Mutating a minibinder against a bacterial phosphohistidine phosphatase

Target, bacterial phosphohistidine phosphatase: MKTLILLRHAKSDWEDPELADHDRPLAARGRDAAPRMSAWLKAHGPMPDLVLCSTATRARQTLALVLEALGAEPETRFDRGLYLAGGAGVLARLRQAPDAAATVMVVGHNPDLEQLSRRLATTGDRAALDRLAEKYPTAGLAVIELPVERWAEAGPGSRLIAFETPKTAGR

Starting binder: ERLYRFRSEAERRRYEEASRRAFARFDYNRVLSPELFAAFNFFDDEYEEFRAAERDPSFPFDVERFRSALAEFQRALSR

All structures and binding effects described here were predicted by computer, not measured.

1. The first mutation was R65→A, in the binder's third helix, where the arginine lay against target W14. The complex was predicted to be far more loosely bound, and the starting design remained the parent. The variant could not be placed reliably on the target, so its contacts were unknown. Alanine may have been too short to cover the tryptophan ring.

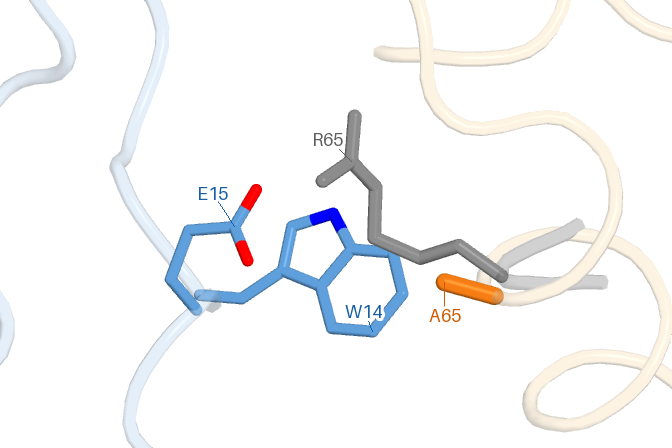
R65→A near target W14 and E15, with the variant laid onto the parent's pose, the old side chain gray, the new one orange and target residues blue. Each close-up shows one of several predicted models, with close polar atoms joined by dashes; the description keeps to bonds found in a majority of the models.

2. E49→D and A52→E were made together in the binder's second helix. E49 had packed on target K11 and formed salt bridges with K11 and R29, while A52 had no lasting contact. The predicted interface was better, and this variant became the parent. D49 kept both bridges, E52 reached target K167, and binder D45 switched its bridge from target R8 to K11. Acids plausibly suited this basic surface, though neither mutation could be credited alone.

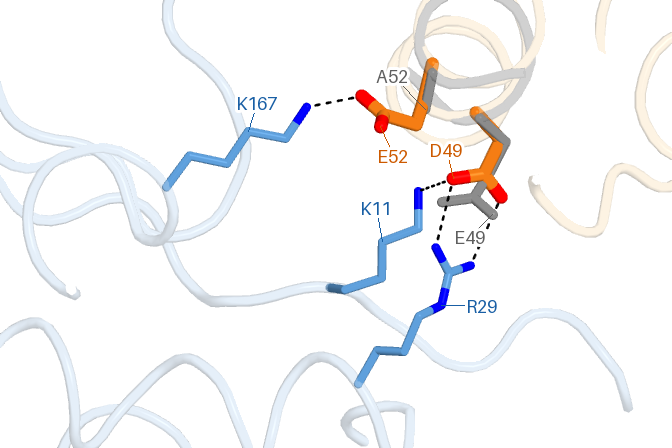
E49→D and A52→E with target K11, R29 and K167.

3. D44→N and E48→F replaced acids in the same helix. D44 had bridged to target R8 and K135. E48 had bridged to target R8 and K11, packed on P137 and T138, and hydrogen-bonded to the backbone and side chain of T138. Predicted binding fell sharply, and the parent stayed. N44 made only a hydrogen bond to R8, and F48 lay against target K135, Y136 and P137. Ring packing apparently could not repay the lost charges and hydrogen bonds.

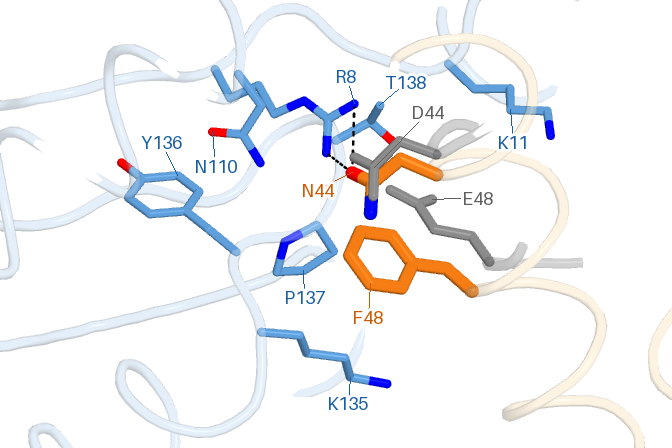
D44→N and E48→F with target R8, K11, K135, Y136, P137 and T138.

4. D45→E lengthened a second-helix acid that had packed on target K11 and W14, bridged to K11, and hydrogen-bonded to K11, W14 and the S12 backbone. The mutation was predicted to enhance affinity and was carried forward. E45 kept those hydrogen bonds, added one to the S12 side chain, and extended its packing to target S12 and T138. Binder E46 now bridged to K11, while positions 45 and 48 no longer did. The extra methylene probably let the acid fill this site more closely.

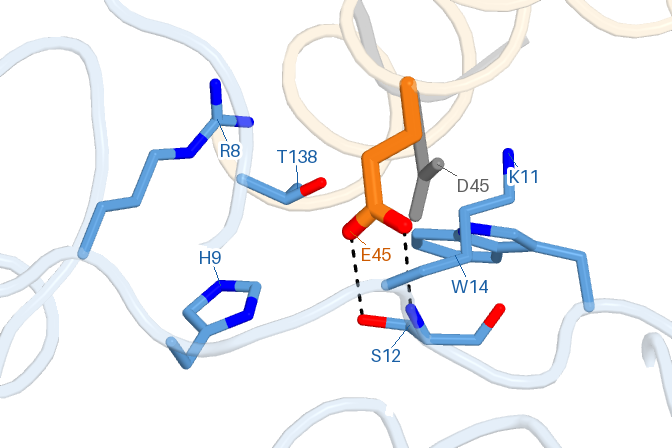
D45→E with target K11, S12, W14 and T138.

5. This round paired A38→L with R55→Q in the second helix. A38 had rested on target D21, and R55 had sat near the like-charged target K167. The variant was expected to bind about as potently as the parent, which was kept. L38 touched target W14 as well as D21, and Q55 had no persistent partner. Neither added packing nor relief of a possible repulsion appeared to matter much here.

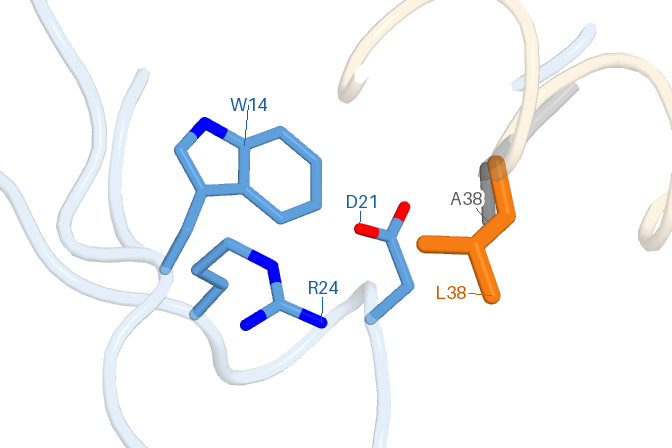
A38→L with target W14, D21 and R24.

6. R51→T and E52→S shortened neighbors toward the end of that helix. R51 had grazed target E134, and E52 had bridged to target K167. The modelled complex seemed about as tightly bound, so the parent was unchanged. T51 made no regular contact, S52 only brushed K167, and binder R65 lost a bridge to target E15. The K167 bridge therefore looked dispensable, hinting that D49 had mattered more in round 2.

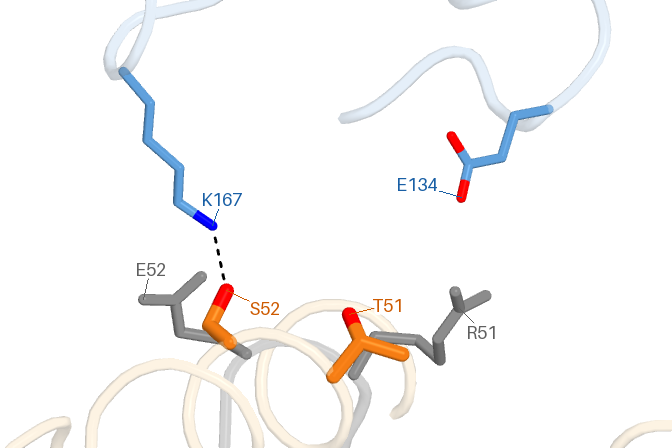
R51→T and E52→S with target E134 and K167.

7. F42→V and D44→L put aliphatic side chains in the middle of the second helix. F42 had packed on target W14, and D44 had paired with target R8 and K135. The computed interface was worse than the parent's, and the pair was dropped. V42 still touched W14, but L44 merely leaned on target N110, and binder F26, L32 and F37 all lost contact with target P111. Removing the charge or shrinking the ring may have shifted the binder off that hydrophobic patch.

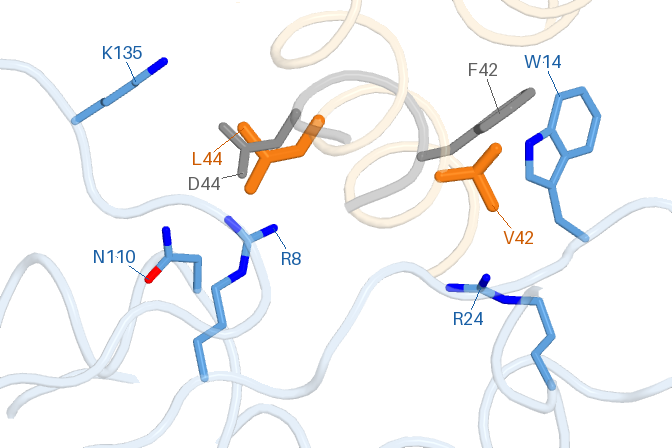
F42→V and D44→L with target R8, W14, N110 and K135.

8. D44→E and E45→D swapped the lengths of adjacent binder acids. D44 had bridged to target R8 and K135, while E45 had nestled among target K11, S12, W14 and T138. With the swap in place, predicted binding fell, and the parent was retained. E44 bridged only to R8, and D45 gave up the S12 side-chain bond and the packing on S12 and T138. Since net charge was unchanged, reach likely mattered, in agreement with round 4.

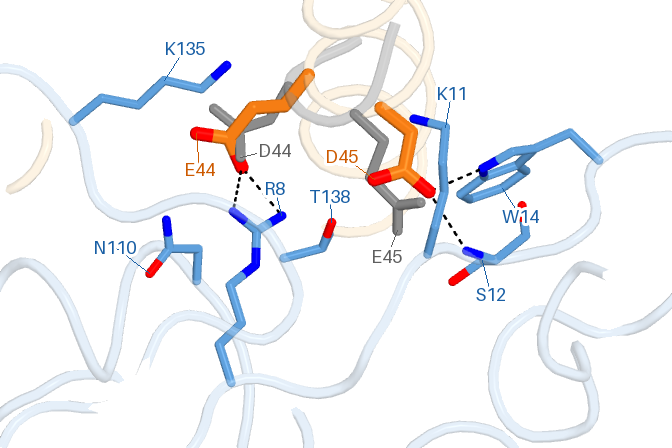
D44→E and E45→D with target R8, K11, S12, W14, K135 and T138.

9. F40→K and R65→K introduced lysines into the second and third helices. F40 had packed on target N110 and P111, while R65 bridged to target E15 and lay near the like-charged target R29. The pair was predicted to reduce affinity and was not kept. K65 preserved the E15 bridge, but K40 found no stable contact, and binder D44 lost its bridge to target R8. Losing the ring over P111 was a plausible cause, although the mutations were not separated.

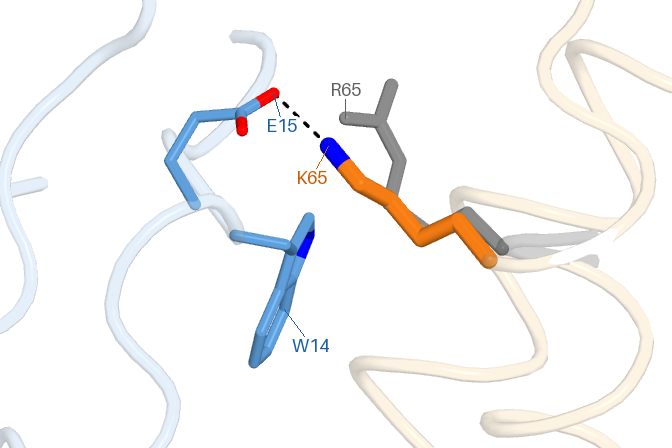
R65→K with target W14 and E15.

10. L3→Y altered a loop residue near the binder's N-terminus that had no sustained contact with the target. The binder was predicted to remain about equally potent, and the parent stood. Y3 did not engage the target either, presumably because it lay too far away.

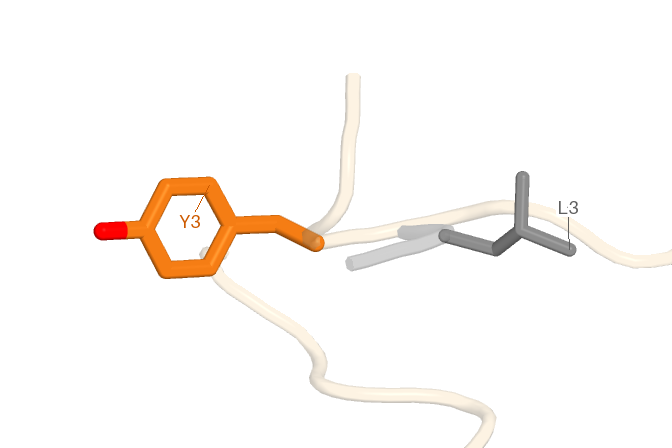
L3→Y, with the old binder laid onto the new pose and no target residue near enough to draw.

11. N29→T changed a binder loop residue that had hydrogen-bonded to target Q115, and A38→M enlarged the alanine resting on target D21. The predicted complex seemed about as tightly bound as before, and neither mutation was adopted. T29 only skimmed Q115, while M38 added contact with target W14. As in round 5, position 38 appeared to accept bulk without clear benefit, though a small gain could have offset the lost bond.

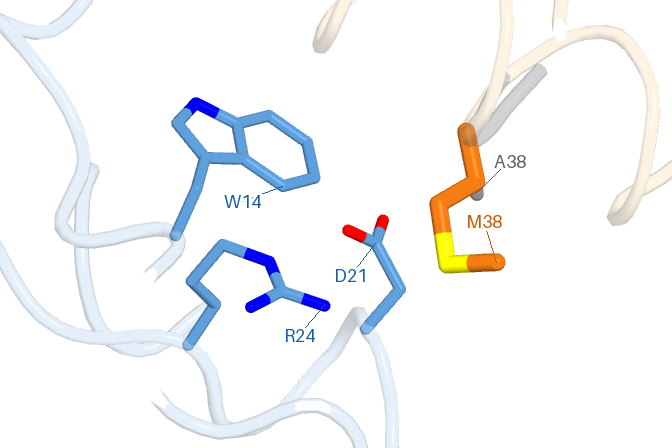
A38→M with target W14, D21 and R24.

12. E48→P replaced the binder glutamate that bridged to target R8, packed on P137 and T138, and hydrogen-bonded to T138. The modelled interface was far worse than that of the parent, which stayed. P48 made only glancing contact with target K135, and losses spread as far as binder P34 on target L84 and binder E52 on target K167. Proline lacks both a carboxylate and a backbone NH, so it probably removed an anchor and distorted the helix as well.

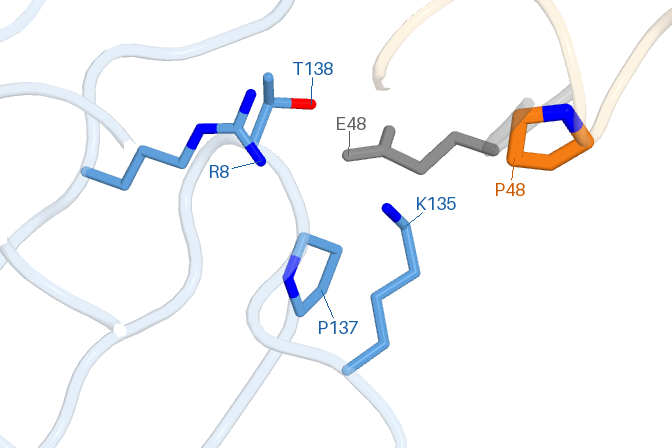
E48→P with target R8, K135, P137 and T138.

13. E46→L and E48→D came next, again in the second helix. E46 had bridged to target K11, and E48 had held target R8, P137 and T138. Computed binding fell, so the parent was kept. L46 had no consistent partner. D48 packed on P137 and bridged to target K135, but reached neither R8 nor T138. The E46 bridge had vanished without evident cost in rounds 5 and 11, which pointed to the shorter acid as the likelier cause.

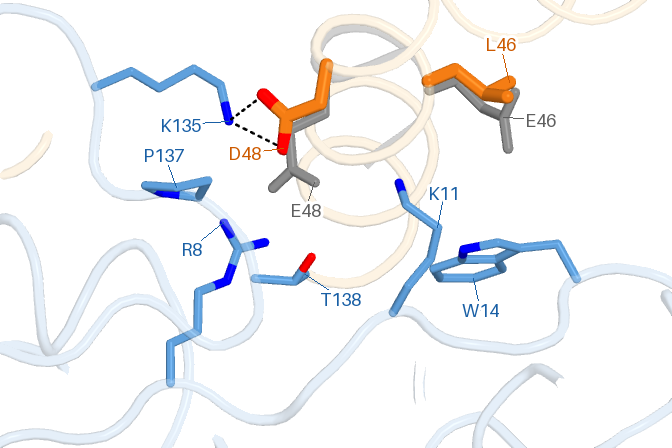
E46→L and E48→D with target R8, K11, K135, P137 and T138.

14. Y4→T changed a binder loop residue with no regular target contact, and R65→M replaced the arginine that bridged to target E15 near target R29. The pair was predicted to enhance affinity and became the parent. T4 stayed clear of the target, while M65 packed on target W14 and E15, although binder D62 now sat near the like-charged E15. Position 65 was the likelier contributor, though it was not isolated. Methionine could cover the tryptophan as alanine presumably could not, without bringing a positive charge near R29.

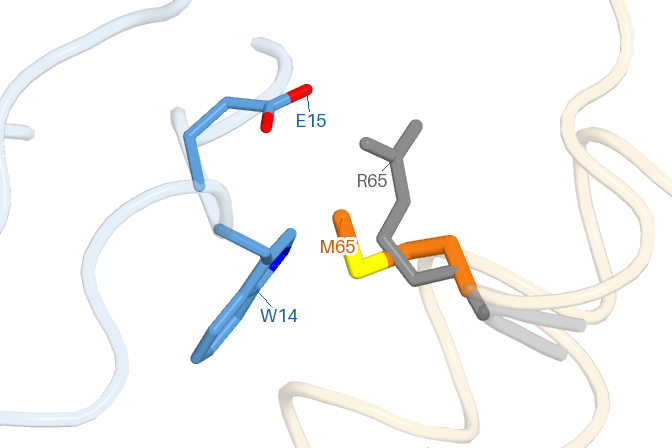
R65→M with target W14 and E15.

15. R55→E reversed the charge of a second-helix residue that only brushed target K167. The variant was expected to bind about as potently as the parent and was not adopted. E55 did form a salt bridge with K167. As in round 6, pairing with this lysine seemed to count for little, perhaps because water weakens such bridges at an interface's edge.

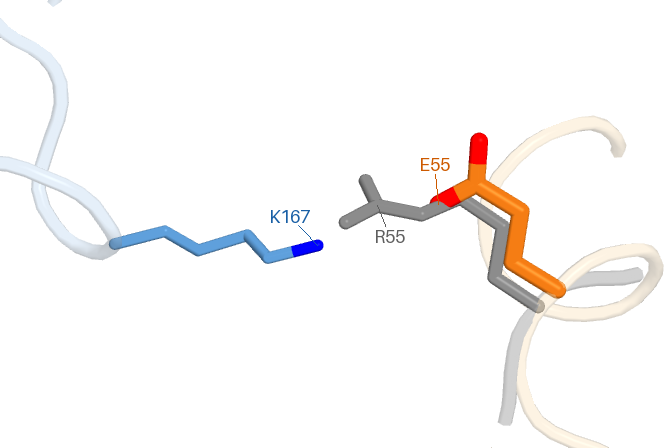
R55→E with target K167.

The best design was the round 14 variant, carrying Y4→T, D45→E, E49→D, A52→E and R65→M. It had a confidently modelled interface and was predicted to bind far better than the starting design.

Final binder: ERLTRFRSEAERRRYEEASRRAFARFDYNRVLSPELFAAFNFFDEEYEDFREAERDPSFPFDVEMFRSALAEFQRALSR

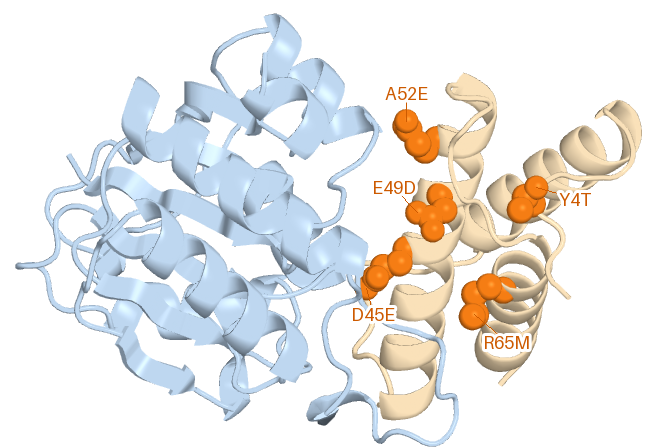
The final complex, with the target pale blue, the binder pale orange and side chains that differ from the start as orange spheres.

For this target, the predictions favored an unbroken helix presenting acids of particular lengths: aspartate at 44 for target R8 and K135, glutamate at 45 for target K11, S12 and W14, and glutamate at 48 for hydrogen bonds to target T138. An acid at 49 paired with target K11 and R29. The case for glutamate at 45 was the clearest, because that mutation was tested alone.

The models also favored hydrophobic cover, with binder F26, Y28, L32, F37 and F40 on target P111, and binder F42 and a long, uncharged M65 on target W14. Of these, only positions 40, 42 and 65 were varied. Extra bulk at 38 and salt bridges to target K167 brought no clear predicted gain. The predictions argued against proline at 48 and alanine at 65 and, from paired mutations, against lysine at 40 and against neutralizing or resizing the acids at 44 and 48.